# Shaping a minibinder for a rhodanese-like domain

Our target was a rhodanese-like domain-containing protein from Acidipropionibacterium acidipropionici: METPVVEVSIDDLASERSGEGAPVVLDVREDWERGIVSIPDDRWVPLGRIREGGWSAVADAVADPAGNAPAEVVVYCKAGVRSAEAVRLLSAGAPAGTRLRSLAGGVLAVPGAPRY

We began with this 76-residue minibinder: SSAEEVERLKAEFRAIRKKYPDPEDPAAEKAMKDLVERVKASNLSDEDKQEILMMMLNDYGDAYEEMAERRRRANQ

Co-folded model of the target and the binder:
Amino acid sequence: METPVVEVSIDDLASERSGEGAPVVLDVREDWERGIVSIPDDRWVPLGRIREGGWSAVADAVADPAGNAPAEVVVYCKAGVRSAEAVRLLSAGAPAGTRLRSLAGGVLAVPGAPRY
Amino acid sequence: SSAEEVERLKAEFRAIRKKYPDPEDPAAEKAMKDLVERVKASNLSDEDKQEILMMMLNDYGDAYEEMAERRRRANQ
Repeated sequence: METPVVEVSIDDLASERSGEGAPVVLDVREDWERGIVSIPDDRWVPLGRIREGGWSAVADAVADPAGNAPAEVVVYCKAGVRSAEAVRLLSAGAPAGTRLRSLAGGVLAVPGAPRY
Repeated sequence: SSAEEVERLKAEFRAIRKKYPDPEDPAAEKAMKDLVERVKASNLSDEDKQEILMMMLNDYGDAYEEMAERRRRANQ
């Protein structure tokens, strides 16, 4: 039985990234996948590390310039399945002020994503 | 020819998929990383490179989804 994961659409993510309070975008795929396509200005922690360390595995990667936890993190993978798992794993240890969402449809939903 | 090279690269990908049923195996990651870099460095057209790279992303990405689903069922 799984807790529902909050999703965000690519269109809403794009809107949020262009404004104040832009979410931190976190890729949980493997290194070889990033060599093909990735969302610009993202952060990266493979899902296996999150399974082992939970929030501790991502805390430094997603921190703001002052070292504080961000208000918003959007997690993505290829199609949304791995990122939904990541959100569930991260939720137990994430600070109370940090909202976690999964990108619906993953990187494949991103039109014109940069290639290699 | 370029068509023959495309088919050789696709065959290498299929061999990796078969050899490493667990896509999270570090050896699978290394094999895929090396293959992606060879495709990118090849003399193939950008269209052929994109076709191969996107096929690998889509097809091997299904293996990650299958593994995630198995873990979810095992926890029920």

Let's get our bearings at the site. The target offered a hydrophobic patch at Trp32 and Ile36, bordered by the acidic Glu30, Asp31 and Glu33. Its Arg51, Lys78 and Arg82 supplied positive charge, and a loop ending in Tyr116 added further surface. The binder met all this with its second and third helices.

Every structure and outcome here was a model's in silico prediction, not a measurement.

## Along the third helix

Round one tried M55Y, which underperformed the starting design in silico. Neither methionine nor tyrosine kept a lasting contact with the target from this third-helix position. Elsewhere, the target's Trp32 gained a contact with binder Met56 and lost one with binder Lys33, an exchange that did not clearly explain the result.

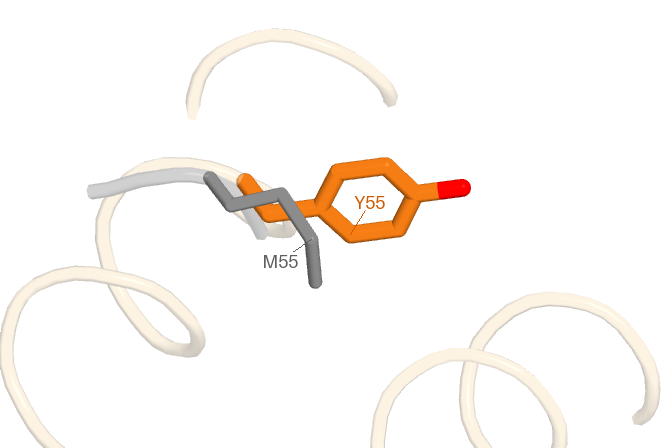
M55Y, with the old side chain gray and the new one orange; target residues, blue in these close-ups, were too distant to draw here. Only one of the repeated predictions is pictured each time, with dashes for its possible hydrogen bonds; a bond that most other predictions lack is treated as absent in the text.

Next came Y64L, which outperformed the starting design in silico and became the current lead. The tyrosine had lain against the target's Glu30, Trp32, Glu33 and Arg82, hydrogen bonding to Trp32. Leucine kept only Glu30 and Arg82, while binder Glu65 gained contact with the target's Lys78 and Ala79. Perhaps the smaller side chain let this stretch of helix settle more comfortably.

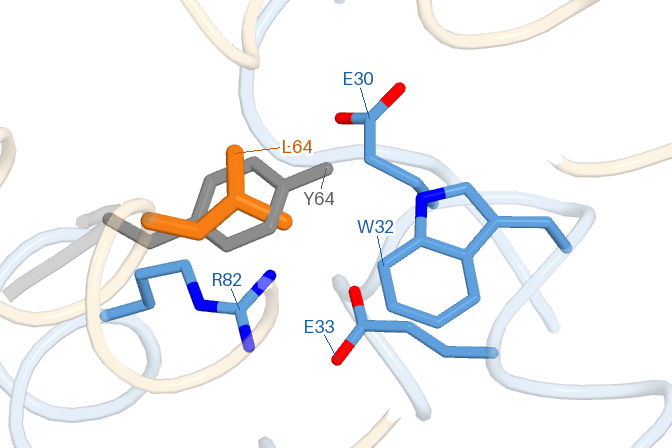
Y64L beside target Glu30, Trp32, Glu33 and Arg82.

In round three, K49R left the design about as likely to bind, by the model, and was not kept. Binder Lys49 had rested against the target's Tyr116, whereas arginine found no regular partner. That contact apparently counted for little.

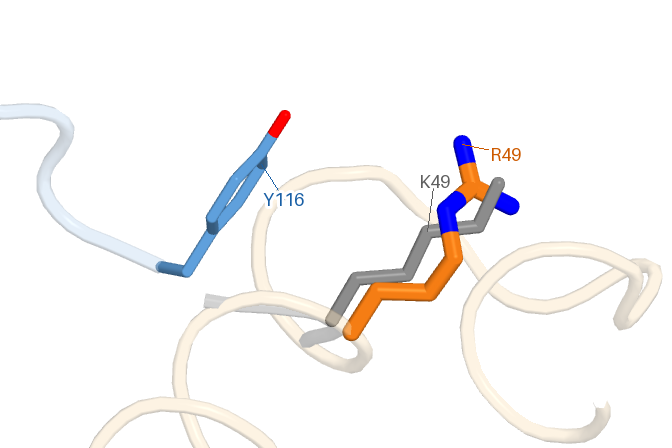
K49R with target Tyr116.

## Facing the target's Lys78 and Arg82

With E65R, round four underperformed the current lead in silico. Binder Glu65 had nestled against the target's Lys78, Ala79, Val81 and Arg82, making a hydrogen bond to the Val81 backbone and a salt bridge with Arg82. Arginine held none of these. A carboxylate can accept a backbone hydrogen bond and pair with nearby positive charges, so reversing the charge probably removed both attractions.

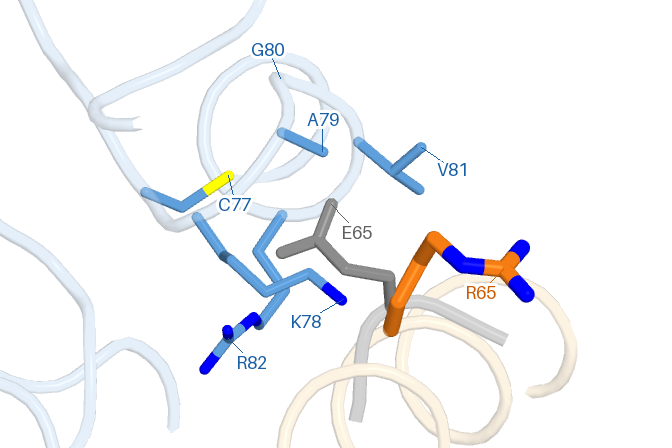
E65R with the target segment from Cys77 to Arg82.

Round five combined V36M/E65F, and the model rated it far less likely to bind. In the current lead, binder Val36 on the second helix touched the target's Trp32, Gly35 and Ile36. The variant could not be placed reliably, so we had no new contacts to read. Phenylalanine cannot replace the glutamate's salt bridge, and methionine might have crowded the hydrophobic patch, but their effects could not be separated.

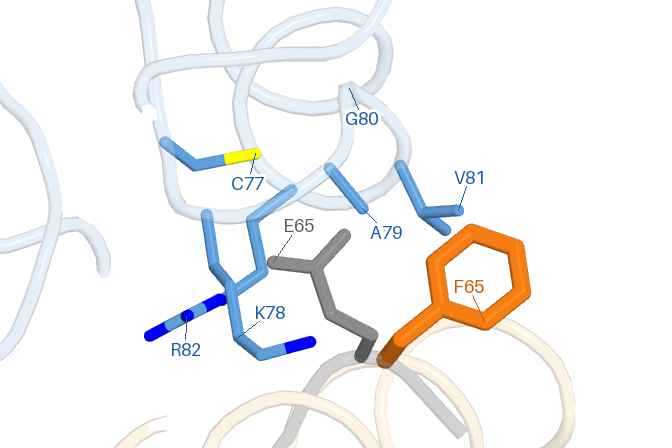
E65F, overlaid on the earlier design's pose, with target Cys77 through Arg82.

The pair in round six, E65G/E69P, underperformed in silico. Glycine only grazed the target's Val81, giving up the glutamate's salt bridge and hydrogen bond. Proline lost the faint contact that binder Glu69 had made with the same valine, and binder Arg71 parted from the target's Arg51. Glycine and proline both tend to destabilize helices, so the cost may have been structural too.

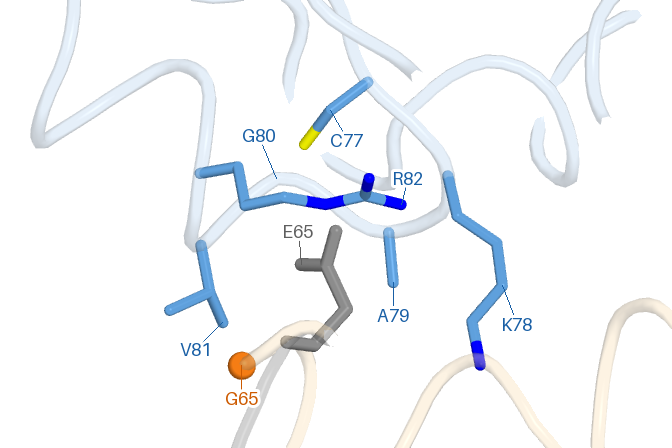
E65G near target Lys78, Ala79, Val81 and Arg82.

## Around the target's Trp32 and Ile36

Round seven brought L53M/L57Y, which underperformed the current lead by a wide margin in silico. At binder position 53, methionine kept the leucine's contact with the target's Ile36 but lost Tyr116. Binder Leu57 had sat against the target's Glu33, Ile36 and Lys78. Tyrosine retained those, reached Trp32 and hydrogen bonded to the target's Arg29 and Glu33. Meanwhile, binder Val36 lost touch with target Ile36.

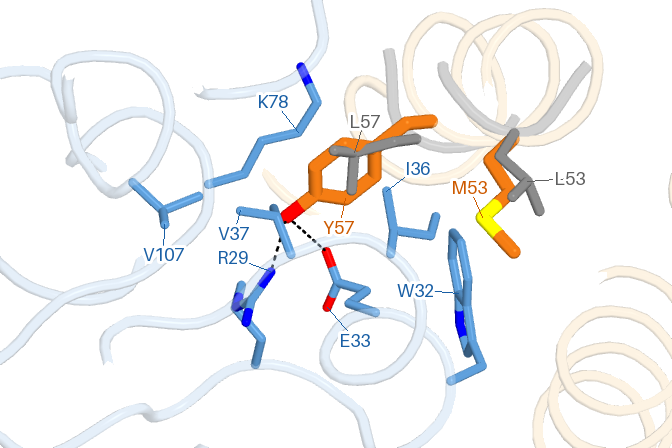
L53M/L57Y among target residues including Arg29, Trp32, Glu33, Ile36 and Lys78.

Round eight took L57Y alone, and it too was far less likely to bind, by the model. This substitution was therefore enough for a large setback. Tyrosine again added contacts with the target's Arg29 and Trp32, but binder Val36, Leu64 and Glu65 lost their packing against target Ile36, Glu30 and Val81, respectively. The bulky ring plausibly made its own contacts at the expense of the wider fit.

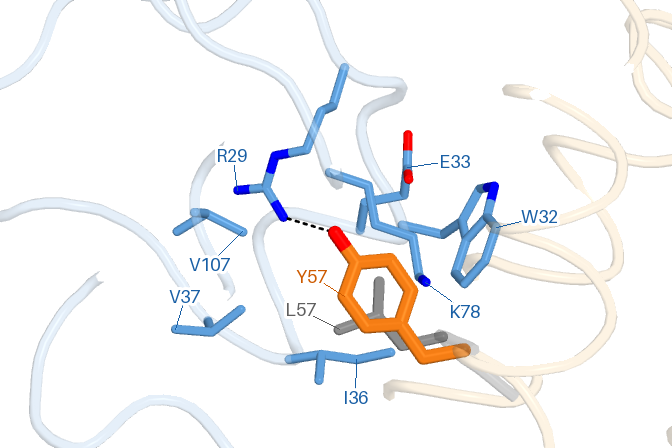
L57Y with target Arg29, Trp32, Glu33, Ile36 and Lys78.

L64M, in round nine, underperformed in silico. Methionine preserved the leucine's contacts with the target's Glu30 and Arg82 and added Trp32, while binder Lys33 lost its hold on that tryptophan. Leucine had now beaten both tyrosine and methionine here, suggesting a preference for a compact, branched side chain.

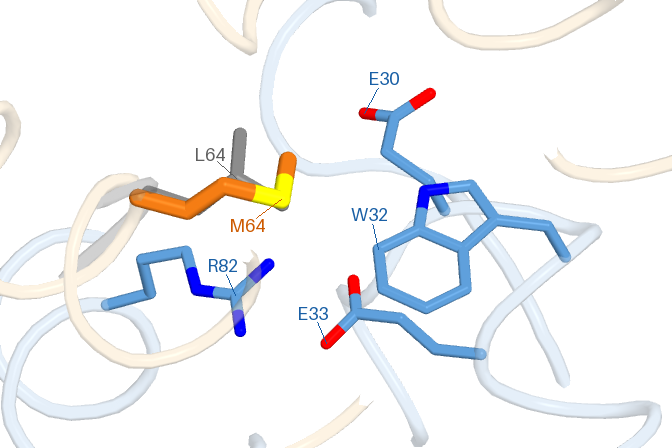
L64M beside target Glu30, Trp32, Glu33 and Arg82.

## The charged borders of the site

Round ten introduced N58V/E65D. By the model, this design was more likely to bind, and it became the current lead with Y64L still in place. Binder Asn58 had only brushed the target's Lys78 and Leu108; valine reached Tyr116 and hydrogen bonded through its backbone to Lys78. Binder Asp65 formed salt bridges with both target Lys78 and Arg82, where glutamate had bridged only to Arg82. Binder Met54 also gained contact with the target's Leu108 and Tyr116. Better charge pairing, added hydrophobic packing or both could have been responsible.

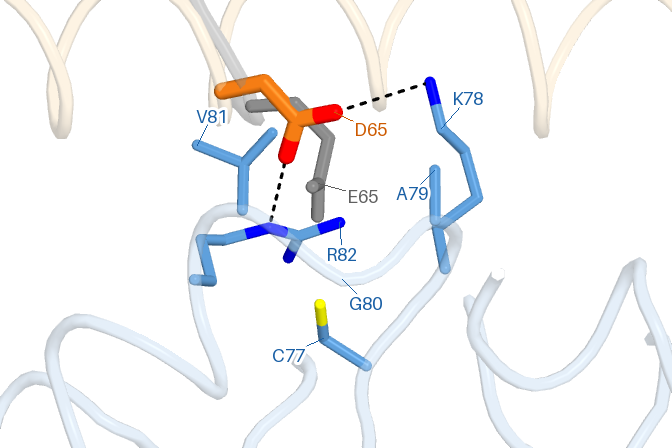
E65D with target Cys77 through Arg82.

E24D/E29T followed in round eleven and underperformed the new lead in silico. Binder Glu24, in a loop, had formed a salt bridge with the target's Arg51. The shorter aspartate lost it and sat near the target's negative Glu30. On the second helix, binder Glu29 had hydrogen bonded to the backbone of target Asp31 and Trp32, whereas threonine merely skimmed Glu30 and Trp32. Either loss might have mattered.

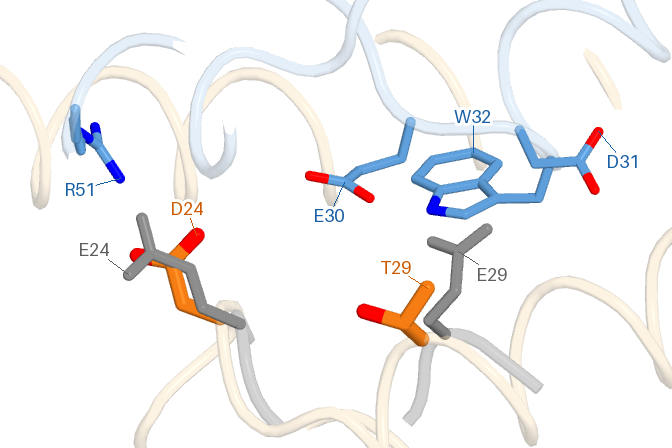
E24D/E29T with target Glu30, Asp31, Trp32 and Arg51.

For round twelve, the substitutions were L57N/R71D, and the model made binding far less likely. Binder Leu57 had leaned on the target's Glu33, Ile36 and Lys78, and binder Arg71 had lain against the target's Arg51 despite their shared charge. No trustworthy arrangement emerged for the variant. An acid near Arg51 looked reasonable on paper, so putting polar asparagine beside Ile36 was a natural suspect, though neither change was tested alone.

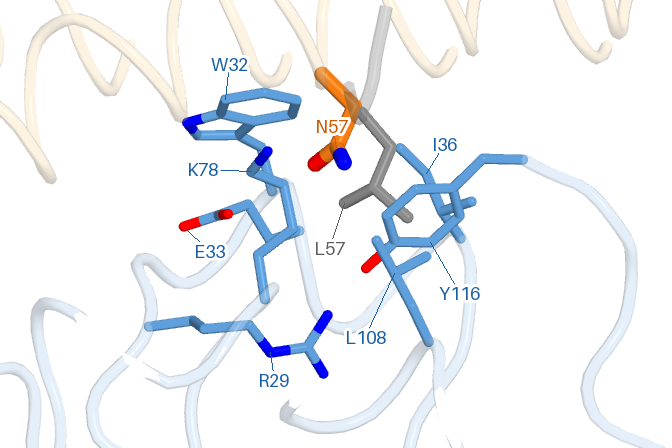
L57N with target residues including Trp32, Glu33, Ile36 and Lys78.

Round thirteen, K33E, underperformed in silico. Binder Lys33 had touched the target's Asp31 and Trp32 and formed a salt bridge with the aspartate. Glutamate put one negative charge beside another, and binder Glu29 also lost its packing and backbone hydrogen bond with target Trp32. Repulsion probably loosened this part of the second helix.

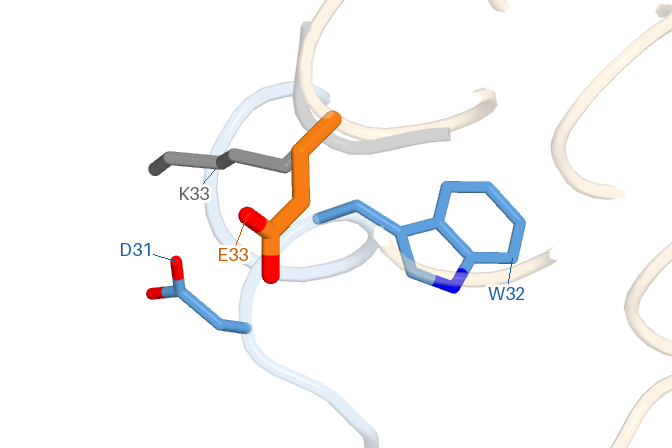
K33E opposite target Asp31 and Trp32.

## Across both helices

In round fourteen, L53I/A68Q heavily underperformed the current lead in silico. Binder Leu53 had rested on the target's Ile36, while the small binder Ala68 lay just within reach of target Arg51, Val81, Arg82 and Glu85. The model found no dependable placement for the variant. Glutamine may have needed too much room, or isoleucine's branching near the backbone may have suited the helix poorly, but both ideas remained guesses.

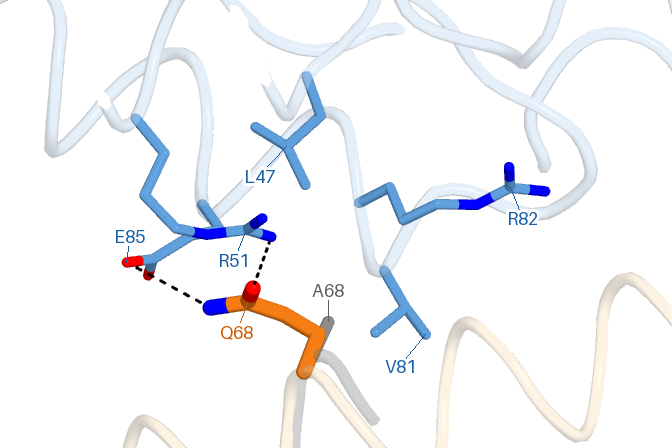
A68Q among target Leu47, Arg51, Val81, Arg82 and Glu85.

Round fifteen paired E29D/M67Y, which outperformed the current lead in silico and took its place. Binder Asp29 kept the hydrogen bonds to the backbone of target Asp31 and Trp32, but packed against Asp31 instead of Trp32, still close to the target's acids. Binder Tyr67 lightly touched the target's Arg51, where methionine had had no stable partner. Elsewhere, binder Leu64 regained target Glu30 and binder Arg72 reached target Glu85, while binder Val36 left Trp32. These mixed shifts did not single out a cause.

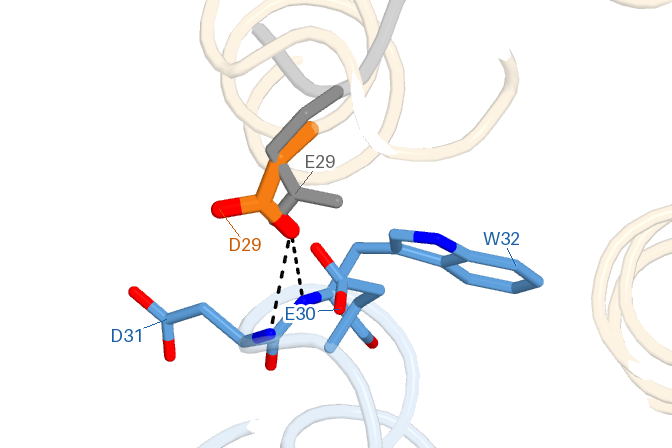
E29D beside target Glu30, Asp31 and Trp32.

Q50N, in round sixteen, ran about level with the current lead in silico and was not adopted. Binder Gln50 had touched the target's Pro114, and asparagine touched Arg115 and Tyr116 instead. That loop seemed to accommodate either amide.

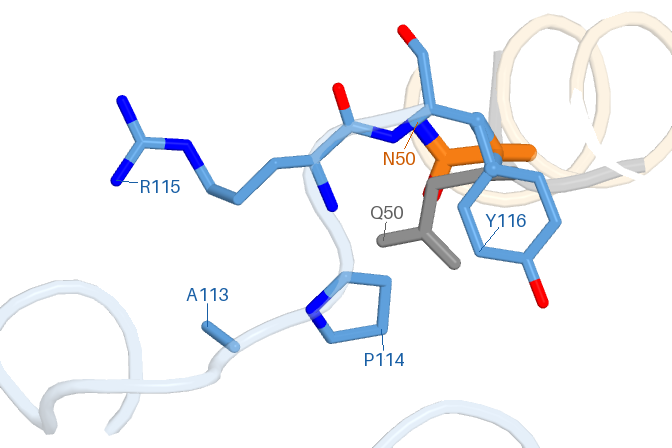
Q50N with target Ala113, Pro114, Arg115 and Tyr116.

## The whole interface

The best design overall came from round fifteen and carried E29D/N58V/Y64L/E65D/M67Y. By the model, it was far more likely to bind than the starting design, and its interface was predicted with confidence.

Its sequence was: SSAEEVERLKAEFRAIRKKYPDPEDPAADKAMKDLVERVKASNLSDEDKQEILMMMLVDYGDALDEYAERRRRANQ

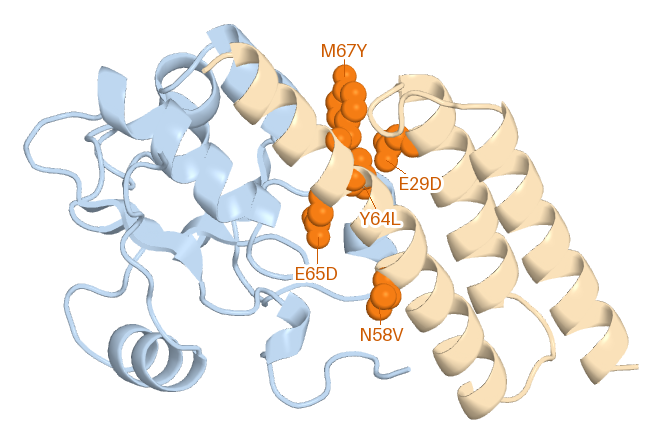
The final complex, with the target pale blue, the binder pale orange and the side chains that differ from the start as orange spheres.

So what did this target want from a binder? Around its Trp32 and Ile36, the predictions favored hydrophobic side chains of moderate size, particularly leucine at binder positions 57 and 64. Binder Met32, Val36, Leu53 and Tyr60 covered the rest of that patch, though none was tested alone.

Around the patch, the predictions favored complementary charge: lysine at binder position 33 facing target Asp31, and an acid at binder position 65 facing target Lys78 and Arg82. Aspartate at 65 did best, in company with binder Val58. The best design also kept binder Glu24 paired with target Arg51, and used binder Asp29, introduced alongside Tyr67, to hydrogen bond to the target's backbone. Binder positions 49 and 50 tolerated conservative changes.

The predictions argued against reversing the binder's charge at 33 or 65, against tyrosine at 55 or 57, and against the glycine and proline pair in its third helix. Above all, they favored side chains that fitted without costing their neighbors' contacts, even when a larger residue could touch more of the target.